Q: The target is a PinQ/PinR-type serine recombinase from Enterobacteriaceae.

Target sequence: MSRVFAYCRVSTLEQTTENQRREIEAAGFAIRSQRLIEEHISGSVAASERPGFIRLLDRMENGDVLIVTKLDRLGRALLQIVGGDKLIIPFC

Starting binder: PLSDKEIKYLVKTEDPEIAKRAFHQLLKEGKSKYAMMILVNFFDAGDAETVIKMLEILADHMQ

Here is the predicted structure of the unmutated complex.
Amino acid sequence: MSRVFAYCRVSTLEQTTENQRREIEAAGFAIRSQRLIEEHISGSVAASERPGFIRLLDRMENGDVLIVTKLDRLGRALLQIVGGDKLIIPFC
Amino acid sequence: PLSDKEIKYLVKTEDPEIAKRAFHQLLKEGKSKYAMMILVNFFDAGDAETVIKMLEILADHMQ
């Protein structure tokens, strides 16, 4: 069973990890809290300069699933399963 | 193969055509982490067309 990691970039103080978890679970993914990363950082900062994103990527292995969301846009992850591989992008 | 200097430039590119080619090449070299950095930049920028194309490249790569 693939491990699911989620990265949520937060631009406001009103969003919570629990809201993000509920959205991911509503899209059909079981995610553990230690694999859901929130980072309060501007979208204009390159991903290569985001310490939370870098640390998340360092934990991931081949076959893991990455869900990426923006806090100011809620969407459904779009899962395409071909041969056991996964790709998730929330609706923008 | 891409050098460390080239990768440092490519992970910050804002040019969609360069980004898509770099994404593909990084995946071929087994450097998925750098490829994901490029994807996230365009996702945050709201460039859905480029993101969708990168996802197609990723899906083909994983077959």

All structures and binding outcomes here are computed, not measured.

What do the binder mutations F43E and L58F do?

A: They are predicted to impair binding severely. F43 lies against target V68, T69 and K70, while L58 has no stable contact. The candidate cannot be placed reliably, perhaps because glutamate brings a charge beside the target's nonpolar V68. The starting binder remains the template.

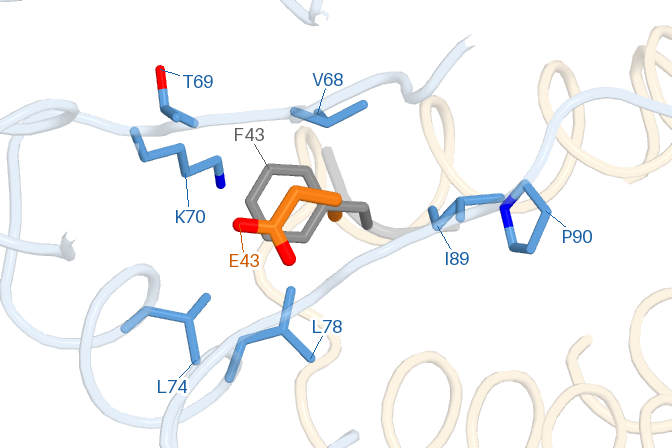
F43E near target V68, T69 and K70, with the old side chain gray, the new one orange and target residues blue. Throughout, dashed lines are the polar contacts of just the one model drawn; the text follows the consensus of the predictions, so the two can differ.

Q: What about K33A, V40A and D44T?

A: Binding is far less likely, by the model. In the template, K33 pairs with target D58, V40 meets target A47, F53 and V68, and D44 pairs with target R9 and R50. With all three changed, no dependable arrangement emerges.

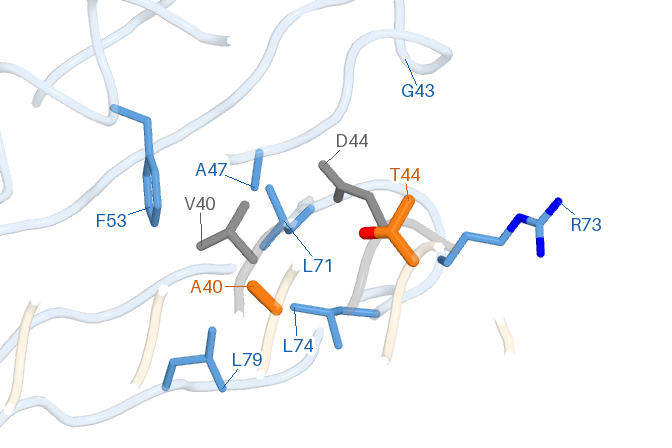
V40A and D44T near target G43, A47 and F53.

Q: And M37T alone?

A: It is predicted to impair binding greatly. M37 rests on target S48, I54 and L57, and the candidate has no clear placement. Threonine is probably too short and polar for this patch.

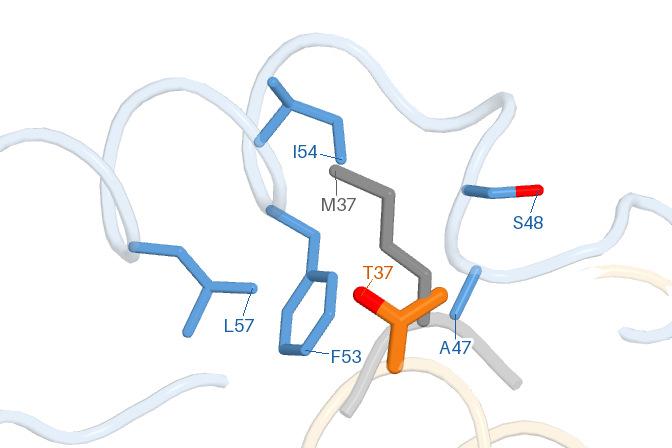
M37T near target S48, I54 and L57.

Q: How does D44A fare?

A: The model makes it much less likely to bind. Alanine cannot form aspartate's salt bridges with target R9 and R50, which may be why the complex becomes uncertain.

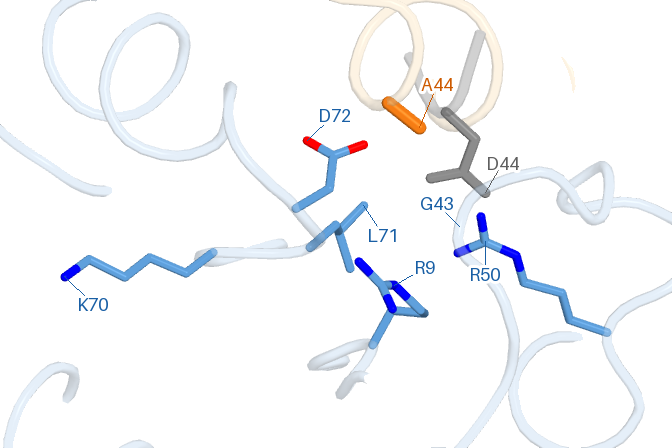
D44A near target R9 and R50.

Q: What happens with S32T and M62R?

A: The pair is predicted to improve binding, and both enter the template. R62 hydrogen-bonds to the backbone of target G83, whereas M62 has no lasting partner. Position 32 makes no stable contact either way, so arginine is the likelier contributor, though neither mutation is isolated.

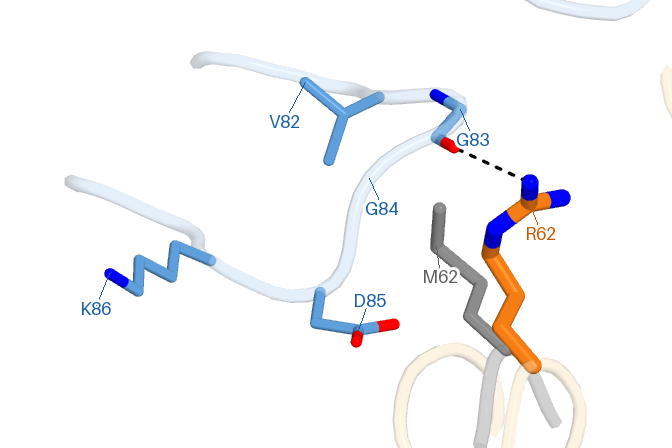
M62R near target G83 and K86.

Q: How about L2F with L58Y?

A: This candidate is less likely to bind, by the model. L58 only grazes target I81 and V82, while Y58 meets target V82 and L87 and hydrogen-bonds to the backbone at V82 and G84. Position 2 stays out of contact. The added contacts don't explain the decline.

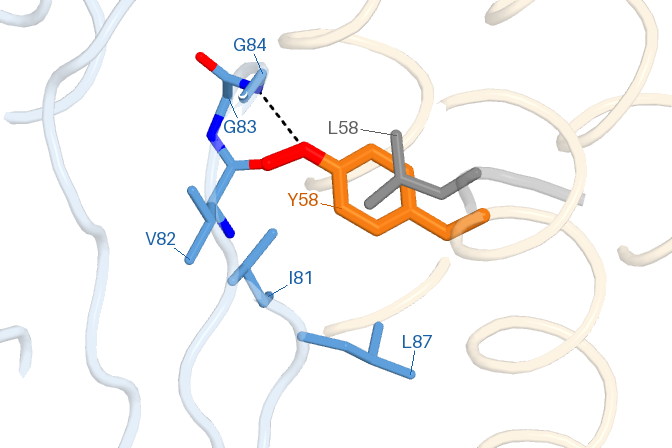
L58Y near target V82, G84 and L87.

Q: And E14D, K33Q and L58Y?

A: Together they are predicted to impair binding. Q33 still touches target L57 but loses the hydrogen bonds that K33 makes in this template to the backbone of target L57 and M60, a possible cause. Neither D14 nor Y58 engages the target steadily.

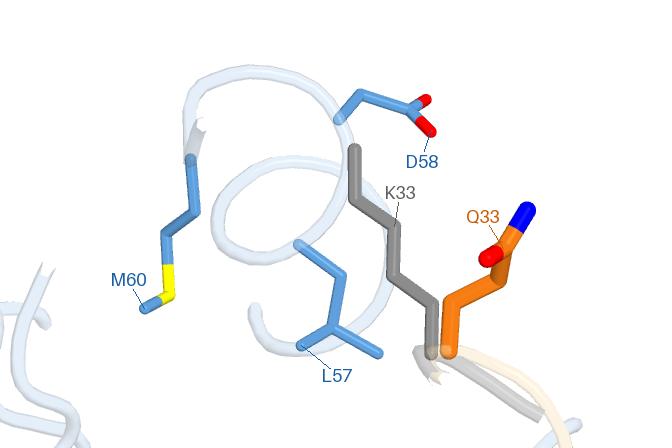
K33Q near target L57, D58 and M60.

Q: What comes of K33L, M36V and N41W?

A: By the model, binding becomes far less likely. The mutations remove K33's bonding amine, shorten M36 where it meets target I81, and put a bulky ring where N41 bonds to the backbone of target A47. The candidate's position is unresolved, and any of them could be responsible.

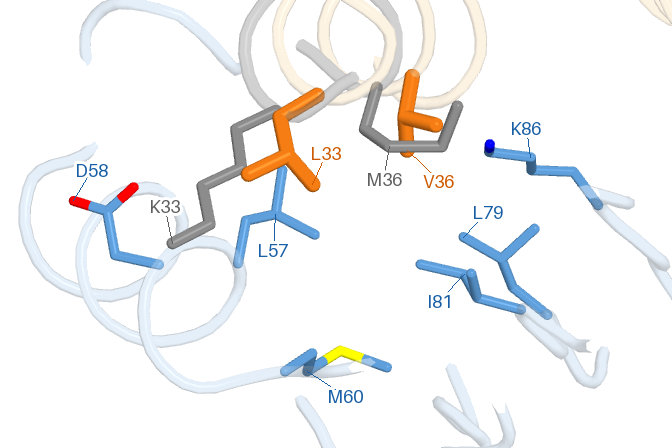
K33L and M36V near target L57, M60 and I81.

Q: What does D44T do by itself?

A: It is predicted to impair binding sharply. T44 hydrogen-bonds to target R50, but the salt bridges to target R9 and R50 disappear, as do the backbone hydrogen bonds from binder positions 43 and 44 to target K70. Taken with D44A, this suggests that the negative charge matters.

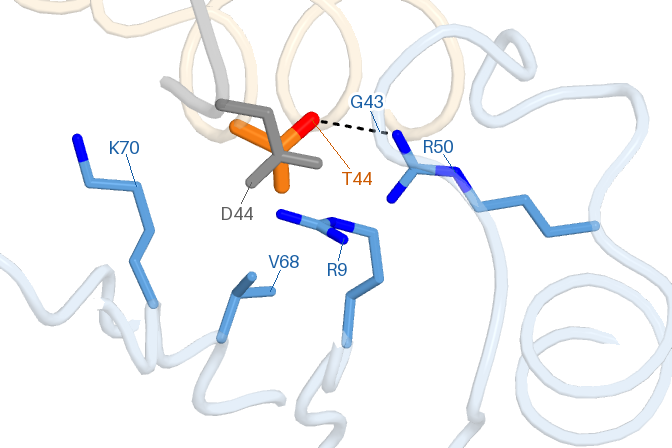
D44T near target R9, R50 and K70.

Q: How do M37I, F43M and R62M fare?

A: The candidate is much less likely to bind, by the model. In the template, M37 touches target S48 and L57, F43 sits in a patch including target V68 and F91, and R62 bonds to target G83. No trustworthy complex emerges to show which change hurts.

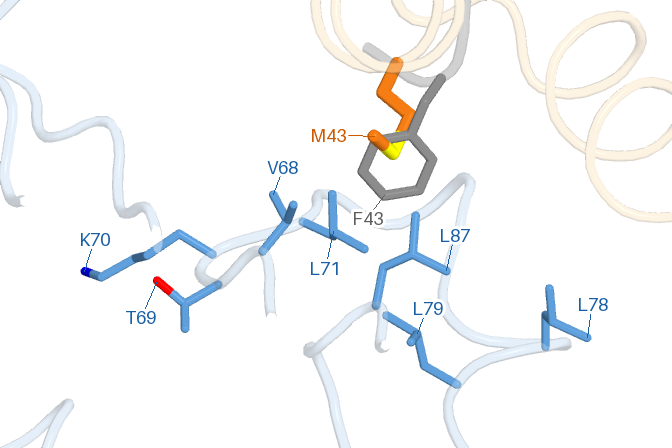
F43M near target V68, T69 and K70.

Q: And L39V, D44A and R62A?

A: These are predicted to impair binding heavily. L39's packing against target L79 and I81, D44's salt bridges and R62's hydrogen bond give way to an uncertain placement. D44A is damaging alone, so it may be explanation enough.

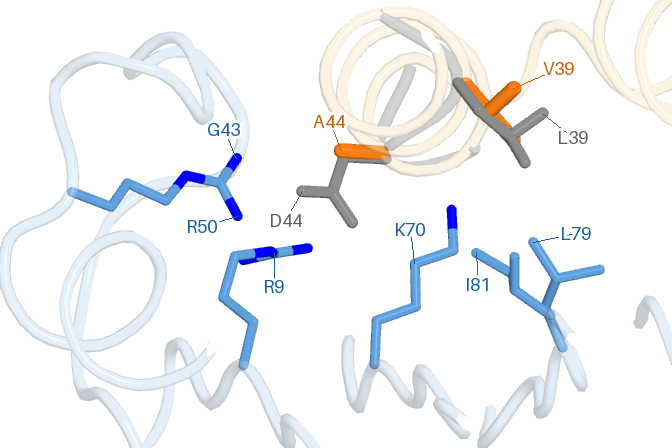
D44A and L39V, overlaid on the template's pose, near target R9, R50, L79 and I81.

Q: What about A45K with L58Y?

A: Binding is less likely, by the model. Position 45 has no regular partner before or after, and Y58 settles against target V82, which L58 only brushes. These contacts offer no clear reason.

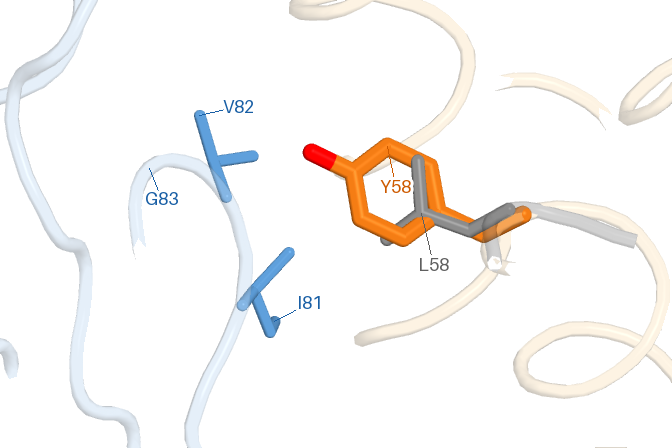
L58Y near target I81, V82 and G83.

Q: What does F43M do by itself?

A: It is predicted to improve binding greatly, and it joins the template. The binder shifts: M43 keeps target V68 but trades the ring's other contacts for target L71 and L87. Binder M36 gains target L66, V40 loses target V68, and D44 gains target G43 while losing its bond to target K70. A flexible nonpolar chain may fit here better than a rigid ring. The earlier loss with F43M thus appears to involve M37I, R62M or both.

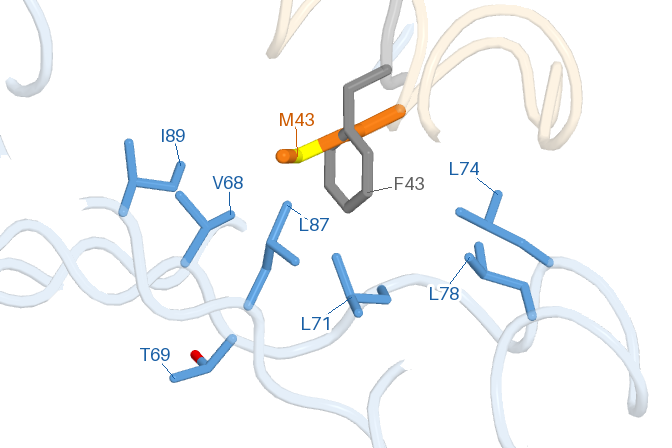
F43M near target V68, L71 and L87.

Q: And K33Q alone?

A: The model finds it far less likely to bind. Q33 still leans on target L57, but K33's salt bridge to target D58 is gone, pointing to a need for positive charge.

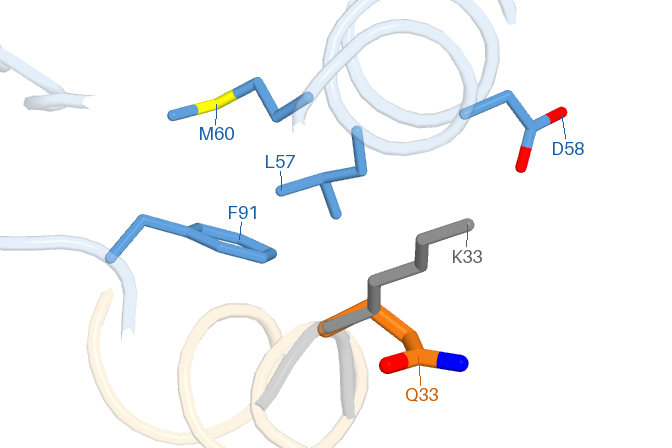
K33Q near target L57 and D58.

Q: What if K33Q comes with M54L and L58Y?

A: That combination is predicted to impair binding. The bridge to target D58 is again lost, as are binder V11's contact with target S48 and M36's with target F91. Position 54 stays unengaged. Where L58 makes only glancing contact, Y58 lies against target I89 and bonds to the backbone of target P90 and C92, which may soften the cost of K33Q.

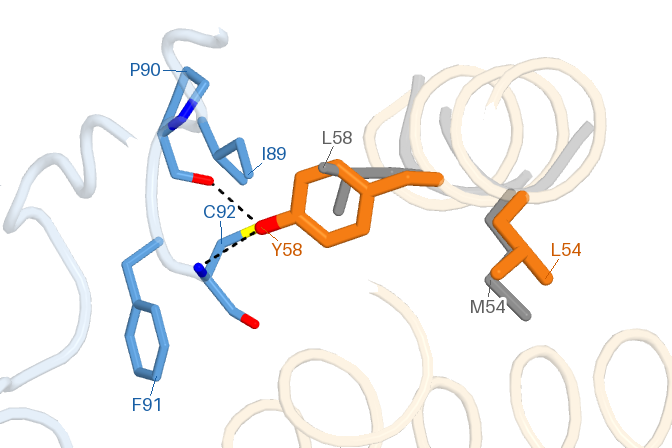
L58Y and M54L near target I89, P90 and C92.

Q: What do K12E, L39F and M43Y do?

A: They make binding far less likely, by the model. K12E puts a negative charge where K12 forms a salt bridge with target E49. Rings replace L39, which touches target I89, and M43, which sits among target V68, L71 and L87. Repulsion or crowding could explain why no reliable placement is found.

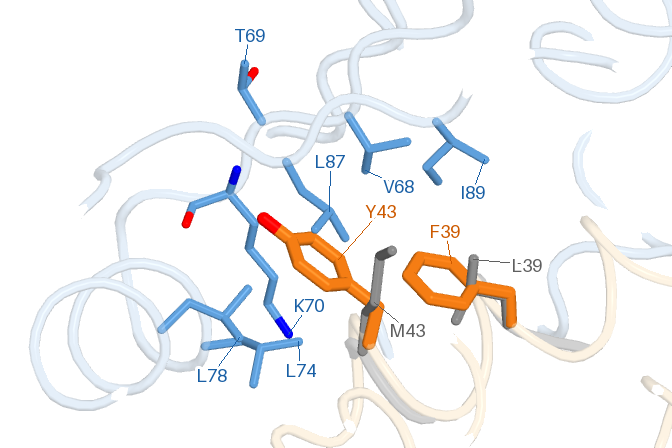
M43Y and L39F near target V68, L87 and I89.

Q: How do K12Q, L58Y and R62L fare?

A: They are predicted to improve binding, and all three enter the template. Q12 exchanges K12's salt bridge with target E49 for hydrogen bonds to target S48 and E49 and contact with target A46. Y58 again bonds to the backbone of target P90 and C92, and L62 rests on those residues as R62 does. Binder V51 also reaches target L74, and binder H61 bonds to target C92. No single mutation can take the credit.

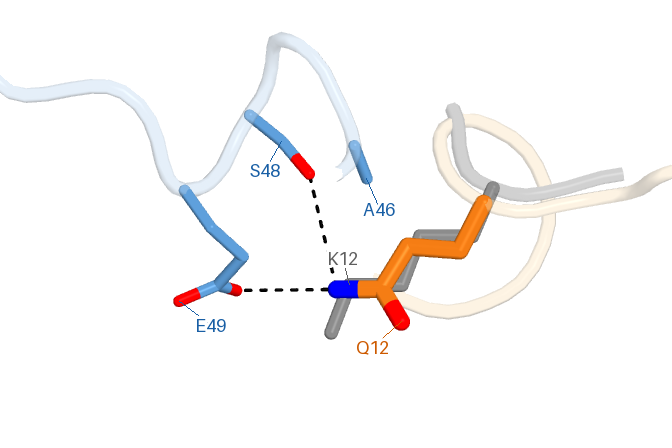
K12Q near target A46, S48 and E49.

Q: Which design is best overall?

A: The one with K12Q, S32T, F43M, L58Y and M62L, which by the model is far more likely to bind than the starting binder.

Its sequence: PLSDKEIKYLVQTEDPEIAKRAFHQLLKEGKTKYAMMILVNFMDAGDAETVIKMLEIYADHLQ

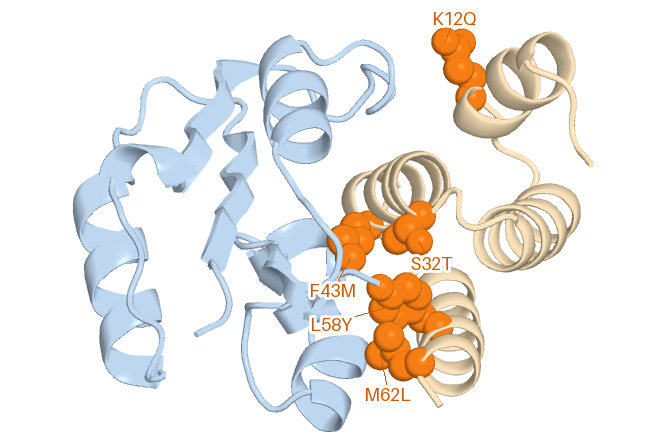
The final complex, with the target pale blue, the binder pale orange and changed side chains as orange spheres.

Q: What does this target want from a binder?

A: The predictions favor a nonpolar helix face between two charges: K33 for target D58, and D44 for target R9 and R50. Along that face, M36, M37, V40 and a flexible M43 cover target L66, L57, F53 and V68, while N41 bonds to the backbone of target A47. Q12, Y58 and L62 are favored as a set, although Y58 also appears in several poorer candidates. The predictions argue against neutralizing K33 or D44, against threonine at 37 and, less certainly, against glutamate or tyrosine at 43.